# Nanobody variants against a bacterial YCII-related domain-containing protein

Target sequence: MLHVVIAHDGTAPGTFERRMKIRPDHMAQGEKMMDAGQFLFGGAIIDGAGKLAGGVLIVDFDSREEIDEWLQEEPYILHKVWDRVEVHPFLVPPQFLSLLPKYAEVSV

Starting nanobody (VHH, 116 residues): QLQLVESGGGLVQAGGSMRLSCAASGTISKYNVGWHRQAPGKQRELVAKIYKEDPWYDDSVKGRFTISRDNTKNTVYLQMNSLKVEDTAVYYCAALVSDGIIRFYWGQGTQVTVSS

The two are predicted to dock like this:
Amino acid sequence: MLHVVIAHDGTAPGTFERRMKIRPDHMAQGEKMMDAGQFLFGGAIIDGAGKLAGGVLIVDFDSREEIDEWLQEEPYILHKVWDRVEVHPFLVPPQFLSLLPKYAEVSV
Amino acid sequence: QLQLVESGGGLVQAGGSMRLSCAASGTISKYNVGWHRQAPGKQRELVAKIYKEDPWYDDSVKGRFTISRDNTKNTVYLQMNSLKVEDTAVYYCAALVSDGIIRFYWGQGTQVTVSS
Repeated sequence: MLHVVIAHDGTAPGTFERRMKIRPDHMAQGEKMMDAGQFLFGGAIIDGAGKLAGGVLIVDFDSREEIDEWLQEEPYILHKVWDRVEVHPFLVPPQFLSLLPKYAEVSV
Repeated sequence: QLQLVESGGGLVQAGGSMRLSCAASGTISKYNVGWHRQAPGKQRELVAKIYKEDPWYDDSVKGRFTISRDNTKNTVYLQMNSLKVEDTAVYYCAALVSDGIIRFYWGQGTQVTVSS
């Protein structure tokens, strides 16, 4: 089941420093999810000053409960790098499905 | 709305022990529950958490602090041993609730002061 996860960094002083400290743990979680076929695409949100300010993830889990279990262990949430996280069901139009790694082998 | 109430804080000598309690107004067994601390002039930081009976500790407290939960009482505990002056902070209990919206519910905090 596809979902989009939209996360925003906190604005409290020191949040960027904490993002950098926690980033290895966050990237390791992301790699684990990619290997399991659960994290299909994503990127960082950049603010008007060019600083990292959040993230967007396109995820594929078997249930909403599995998404909630991931979010219960997400390092950026637990360490308050992300202070607002949205999760929405997500539909990819057929003409864009082949751009997702999991569906890229389905051609012709 | 989930409510969290911390207790057990106070003054203790360095090398001493203290146990903090976090009582919840509802079921917390399925949520990540953690202890955060904020020393004067510093950021609030996660020091211990527990999720599905799996504890985690920051390196600064590993081996000295033990987190546990009693799901029948909706209560999470932090046993703090071998306390150091550097452990002086306000300690906050927080539950990460994923119930349509992802948010932390915070207690009011309890002061822990470690004297030399």

The site centres on a helical stretch of the target, where polar D68, E69, Q72 and E73 lie beside nonpolar L71, I77 and L78. All three of the binder's CDR loops touch it, as does part of the framework. Numbering is sequential along each chain and follows no antibody scheme.

All structures and binding changes here are computed predictions, unconfirmed by measurement. Each round mutates the template, meaning the best design so far.

## Round 1

Q: The binder's W56 (CDR2) rests against target H79, while its L96 (CDR3) touches Q72 and I77. What is the verdict on W to L at position 56 plus L to T at position 96?

A: Very unfavourable; predicted binding drops sharply. The model cannot place this variant reliably. Both mutations remove nonpolar surface, but this round cannot separate their effects.

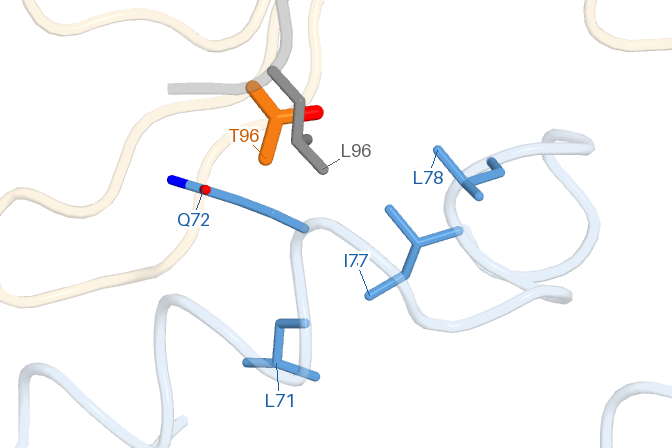
L to T at position 96 near target L71, Q72, I77 and L78, with the old side chain gray, the new one orange and target residues blue. Each close-up shows one of several predicted models, with close polar atoms joined by dashes; some don't hold up in repeat predictions, and the text doesn't count them.

## Round 2

Q: The binder's K49 (CDR2) lies against target L78, and its V97 (CDR3) grazes Q72. Does binding go down with K to V at position 49 plus V to I at position 97?

A: Yes, predicted binding falls a long way, and no dependable pose emerges. Valine may lack lysine's reach, though either mutation could be responsible.

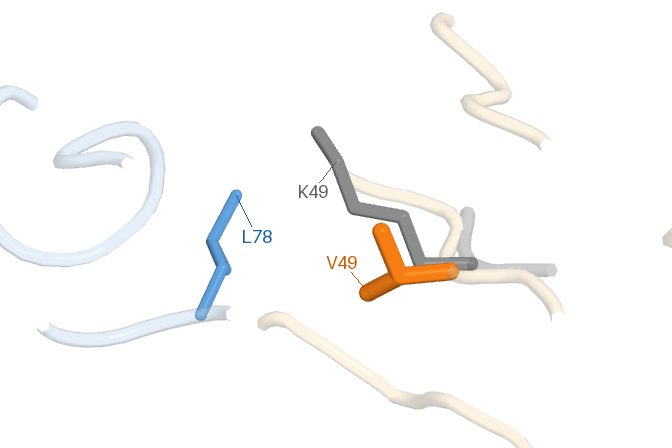
K to V at position 49, beside target L78.

## Round 3

Q: The binder's K30 (CDR1) only brushes target Q72, and its K49 meets L78. Is K to N at position 30 plus K to I at position 49 neutral?

A: No, the pair is predicted to be highly detrimental, and its placement is uncertain. A branched nonpolar residue may suit position 49 poorly, but neither substitution there is tested alone.

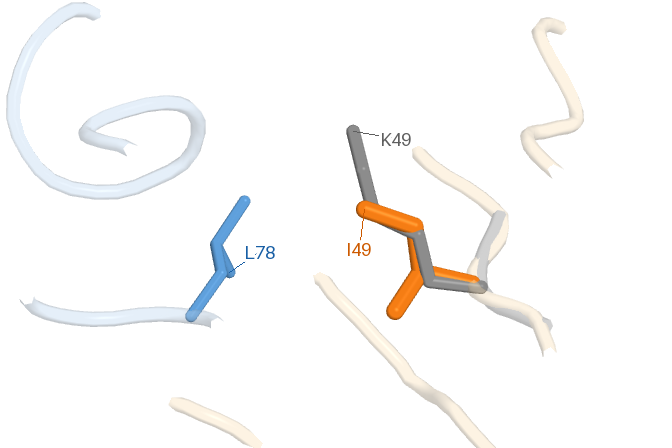
K to I at position 49 near target L78, with the variant laid onto the earlier design's pose.

## Round 4

Q: The binder's F104 (CDR3) sits against target I77, L78 and K80. Does F to W at position 104 lose or gain affinity?

A: It gains predicted affinity and becomes the template. Tryptophan still touches L78 and K80 and hydrogen-bonds to the backbone of I77, probably benefiting from a ring NH that phenylalanine lacks. Binder I101 also reaches target R84, and binder I102 pairs backbones with V85, although some packing on L78 and H79 is lost.

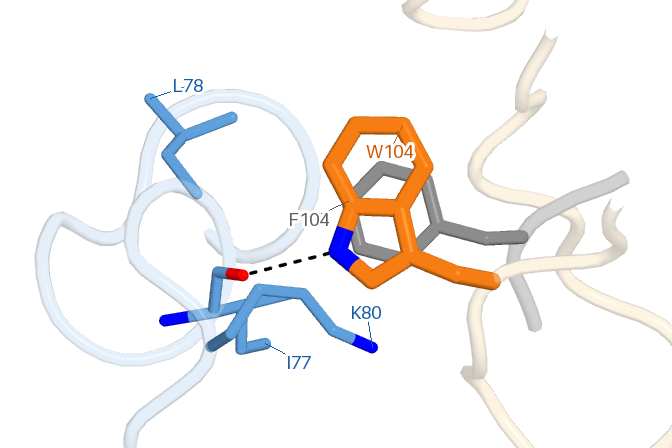
F to W at position 104, with target I77, L78 and K80.

## Round 5

Q: The binder's Y31 (CDR1) leans on target Q72. Does Y to R at position 31 help, hurt or make no difference?

A: It is about neutral in the prediction, so the template keeps tyrosine. Arginine finds no steady partner, and backbone hydrogen bonds to Q72 disappear. A new salt bridge from binder K49 to target E73 may compensate.

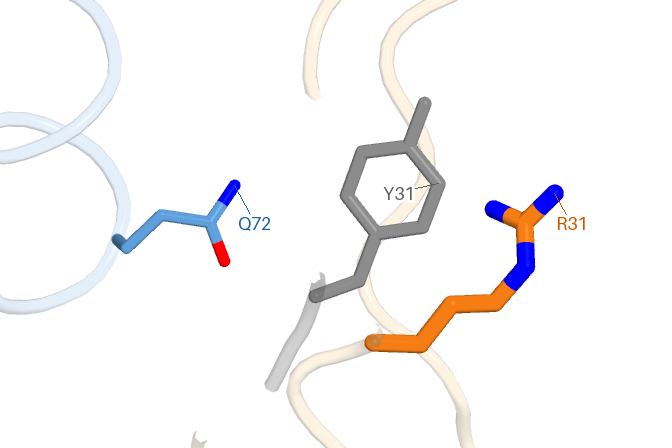
Y to R at position 31, with target Q72.

## Round 6

Q: The binder's N32 (CDR1) hydrogen-bonds with target Q72, and its I101 (CDR3) touches R84. Is N to D at position 32 plus I to W at position 101 likely to hurt?

A: Yes, it is expected to hurt badly, and no reliable pose results. Aspartate might be repelled by target E73, or tryptophan might be too bulky.

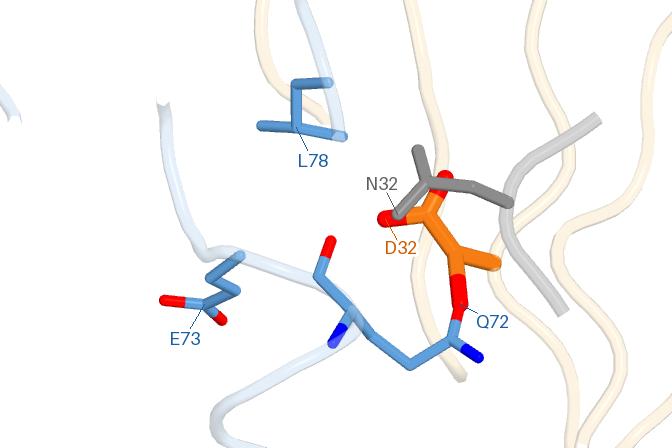
N to D at position 32, near target Q72, E73 and L78.

## Round 7

Q: The binder's L96 lies against target Q72 and I77, with its backbone hydrogen-bonded to Q72. What is the verdict on L to T at position 96 alone?

A: Strongly unfavourable; predicted binding plunges. The model again cannot settle on a pose, so this mutation is damaging by itself. Threonine is probably too short and polar to cover I77.

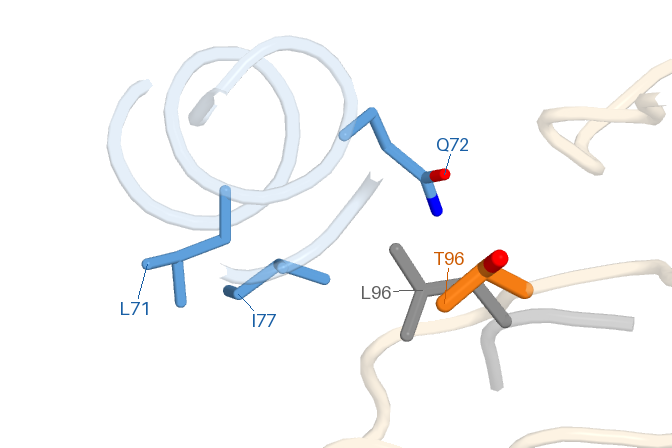
L to T at position 96, beside target L71, Q72 and I77.

## Round 8

Q: In the binder's CDR3, D99 has no stable contact and G100 skims target R64 and V87. Does binding fall after D to G at position 99 plus G to S at position 100?

A: No, predicted binding rises, and both mutations enter the template. The G99 backbone hydrogen-bonds to target R64, and S100 pairs backbones with V87. Together they may reshape the loop to fit the target's strand.

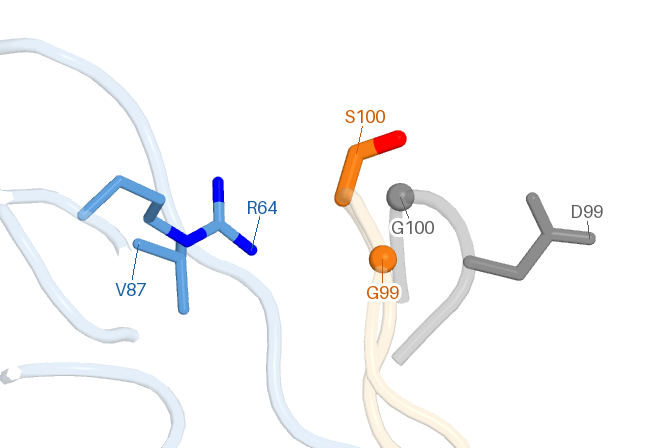
D to G at position 99 and G to S at position 100, with target R64 and V87.

## Round 9

Q: The binder's G99 meets target R64 through its backbone. Is G to L at position 99 a neutral change?

A: No, it is predicted to be detrimental. The R64 bond survives, but binder S100 loses its bond to target V87, and binder R103 approaches the similarly charged target R84. Leucine may distort the loop.

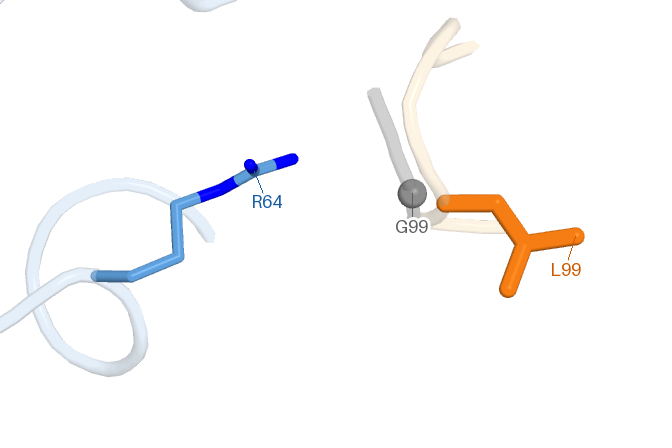
G to L at position 99, beside target R64.

## Round 10

Q: Starting from that same backbone contact with target R64, does G to Y at position 99 lose or gain affinity?

A: It loses predicted affinity. The contacts are unchanged and do not explain why. Since leucine also loses, the loop may need a bend that glycine makes most easily.

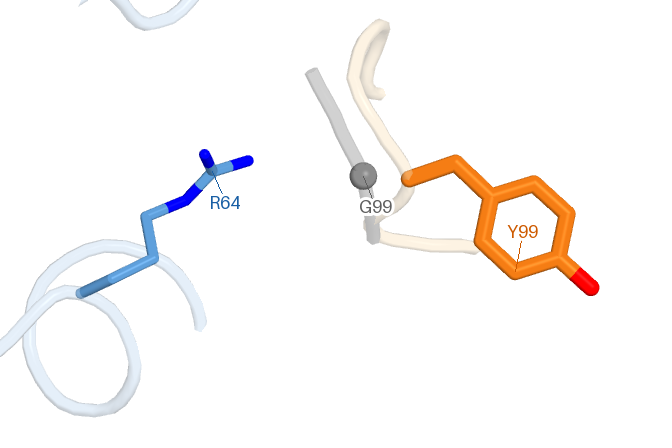
G to Y at position 99, beside target R64.

## Round 11

Q: The binder's Y51 (CDR2) covers target Q72 and E73. How does Y to L at position 51 rate?

A: It hurts modelled binding. Leucine touches the same residues, but a flat ring with a hydroxyl may suit this polar surface better.

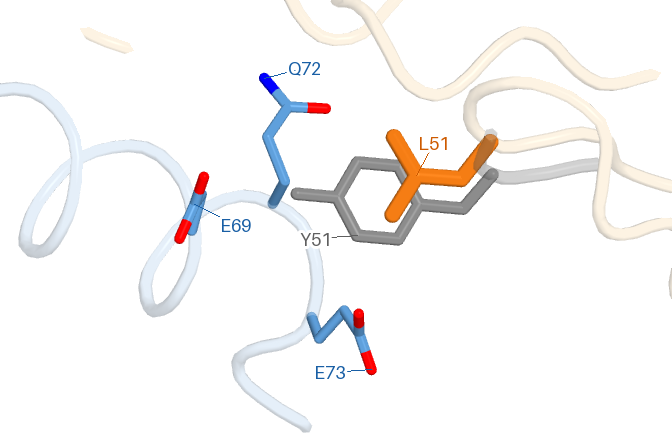
Y to L at position 51, near target E69, Q72 and E73.

## Round 12

Q: The binder's I102 (CDR3) touches target L71 and V87 and pairs backbones with V85. Is I to V at position 102 likely to hurt?

A: No, it is predicted to help, and it joins the template. Valine keeps the L71 and V85 contacts and gives up V87, while binder I101 gains contact with target E86. The smaller side chain may let the loop settle along the strand.

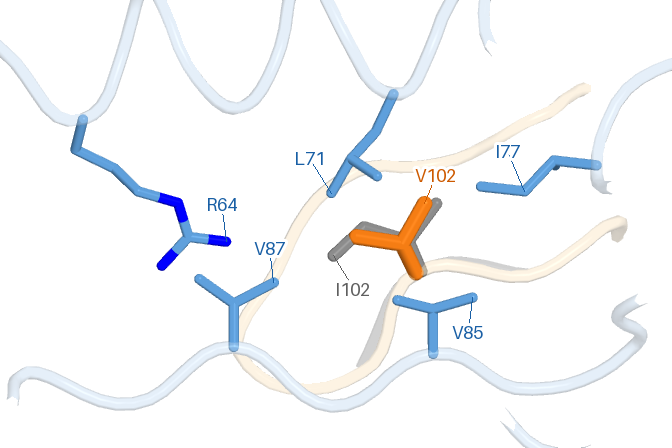
I to V at position 102, among target R64, L71, I77, V85 and V87.

## Round 13

Q: The binder's N32 hydrogen-bonds with target Q72 through both backbone and side chain. What is the verdict on N to T at position 32?

A: Favourable; computed binding goes up, and the template takes threonine. The Q72 bonds persist, binder K49 forms a salt bridge with target E73, and framework L46 regains L78 and H79, though some contacts with target K80 go. Threonine may hold the same bonds while seating the binder better.

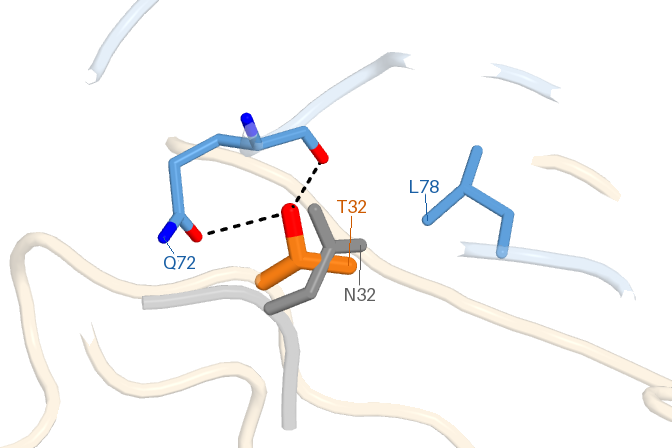
N to T at position 32, with target Q72 and L78.

## Round 14

Q: The binder's L96 still rests on target Q72 and I77. Does binding go down after L to I at position 96?

A: Yes, predicted binding declines. The backbone bond to Q72 remains, but packing shifts from Q72 to L78, and binder I101 and W104 both lose packing. Branching next to the backbone, which threonine shares, may fit poorly here.

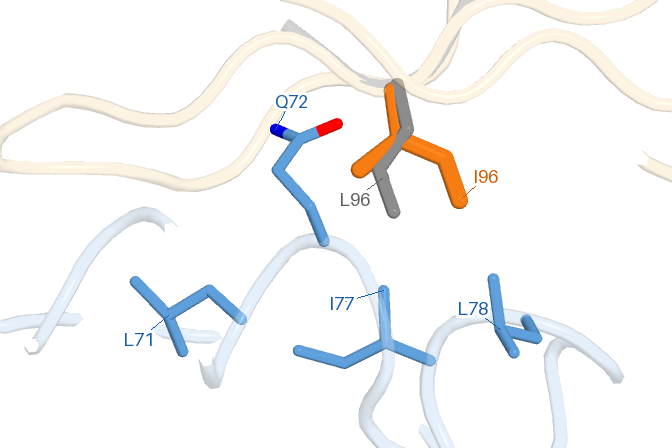
L to I at position 96, among target L71, Q72, I77 and L78.

## Round 15

Q: The binder's Y31 now just grazes target Q72. Is Y to N at position 31 neutral?

A: No, it weakens predicted binding. Asparagine grazes Q72 too, so the local contact explains little. Binder D54 moves near target E73, which may add repulsion.

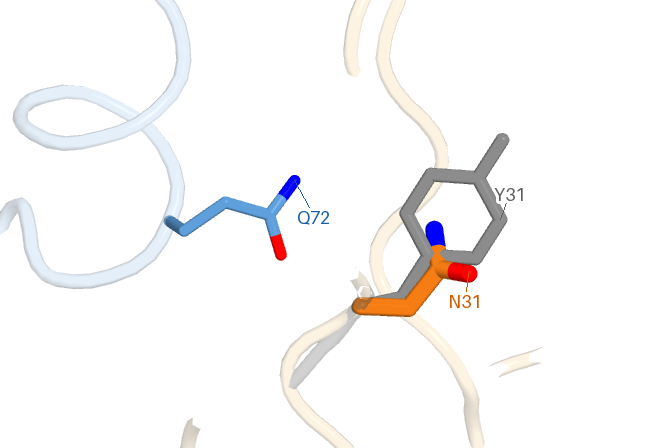
Y to N at position 31, with target Q72.

## Round 16

Q: The binder's W104 hydrogen-bonds to the backbone of target I77 and lies on L78. Does W to F at position 104 lose or gain affinity?

A: It loses a great deal of predicted affinity. Phenylalanine touches I77, L78 and K80 but cannot make the hydrogen bond, which is the likely cause. The salt bridge from binder K49 to target E73 also disappears.

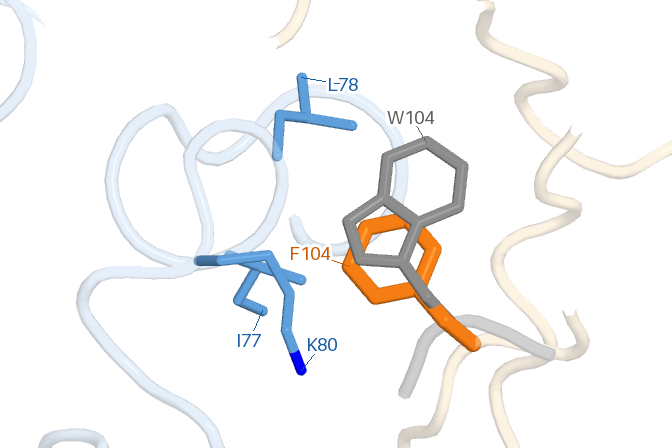
W to F at position 104, with target I77, L78 and K80.

## Round 17

Q: The binder's S100 pairs backbones with target V87. Is S to G at position 100 likely to hurt?

A: Yes, it is predicted to hurt severely. The V87 bond remains and binder D54 nears target E73, which hardly explains so large a loss. Serine matters in its own right here, perhaps because consecutive glycines leave the loop too flexible.

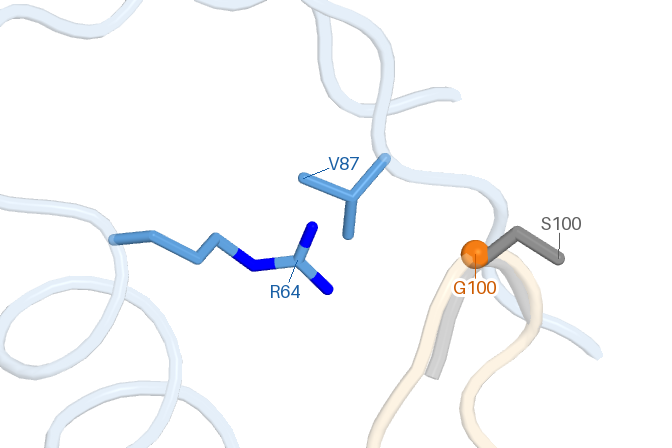
S to G at position 100, near target R64 and V87.

## The overall best design

The template from round 13 ranks highest: QLQLVESGGGLVQAGGSMRLSCAASGTISKYTVGWHRQAPGKQRELVAKIYKEDPWYDDSVKGRFTISRDNTKNTVYLQMNSLKVEDTAVYYCAALVSGSIVRWYWGQGTQVTVSS

It carries T32, G99, S100, V102 and W104 in place of the starting residues. Its predicted binding is far better than the start's, and its interface is modelled with confidence.

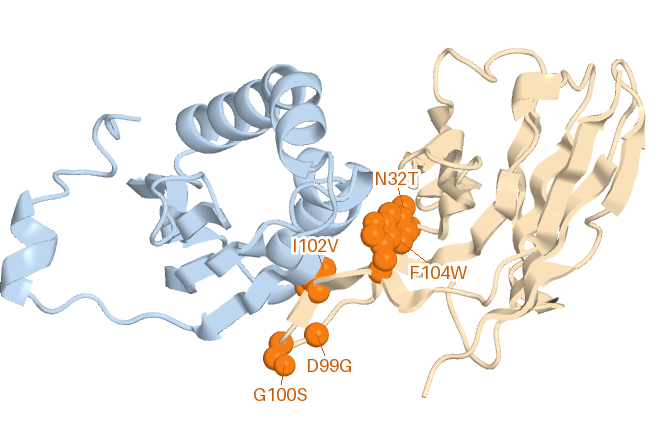
The whole final complex, with the target pale blue, the binder pale orange and side chains that differ from the start as orange spheres.

## What this target wants from a binder

Around the target's Q72, E73, I77 and L78, the predictions favour a binder with threonine at 32 for hydrogen bonding, tyrosine at 51 and leucine at 96 for packing, and tryptophan at 104 to bond with the I77 backbone. Lysine at 49 appears worth keeping for its salt bridge, though it is never mutated alone.

Near target R64 and the strand from R84 to V87, they favour a CDR3 that bonds through its backbone, with glycine at 99, serine at 100 and a compact valine at 102.

They disfavour bulky residues at 99, glycine at both 99 and 100, threonine or isoleucine at 96, leucine at 51, asparagine at 31 and phenylalanine at 104.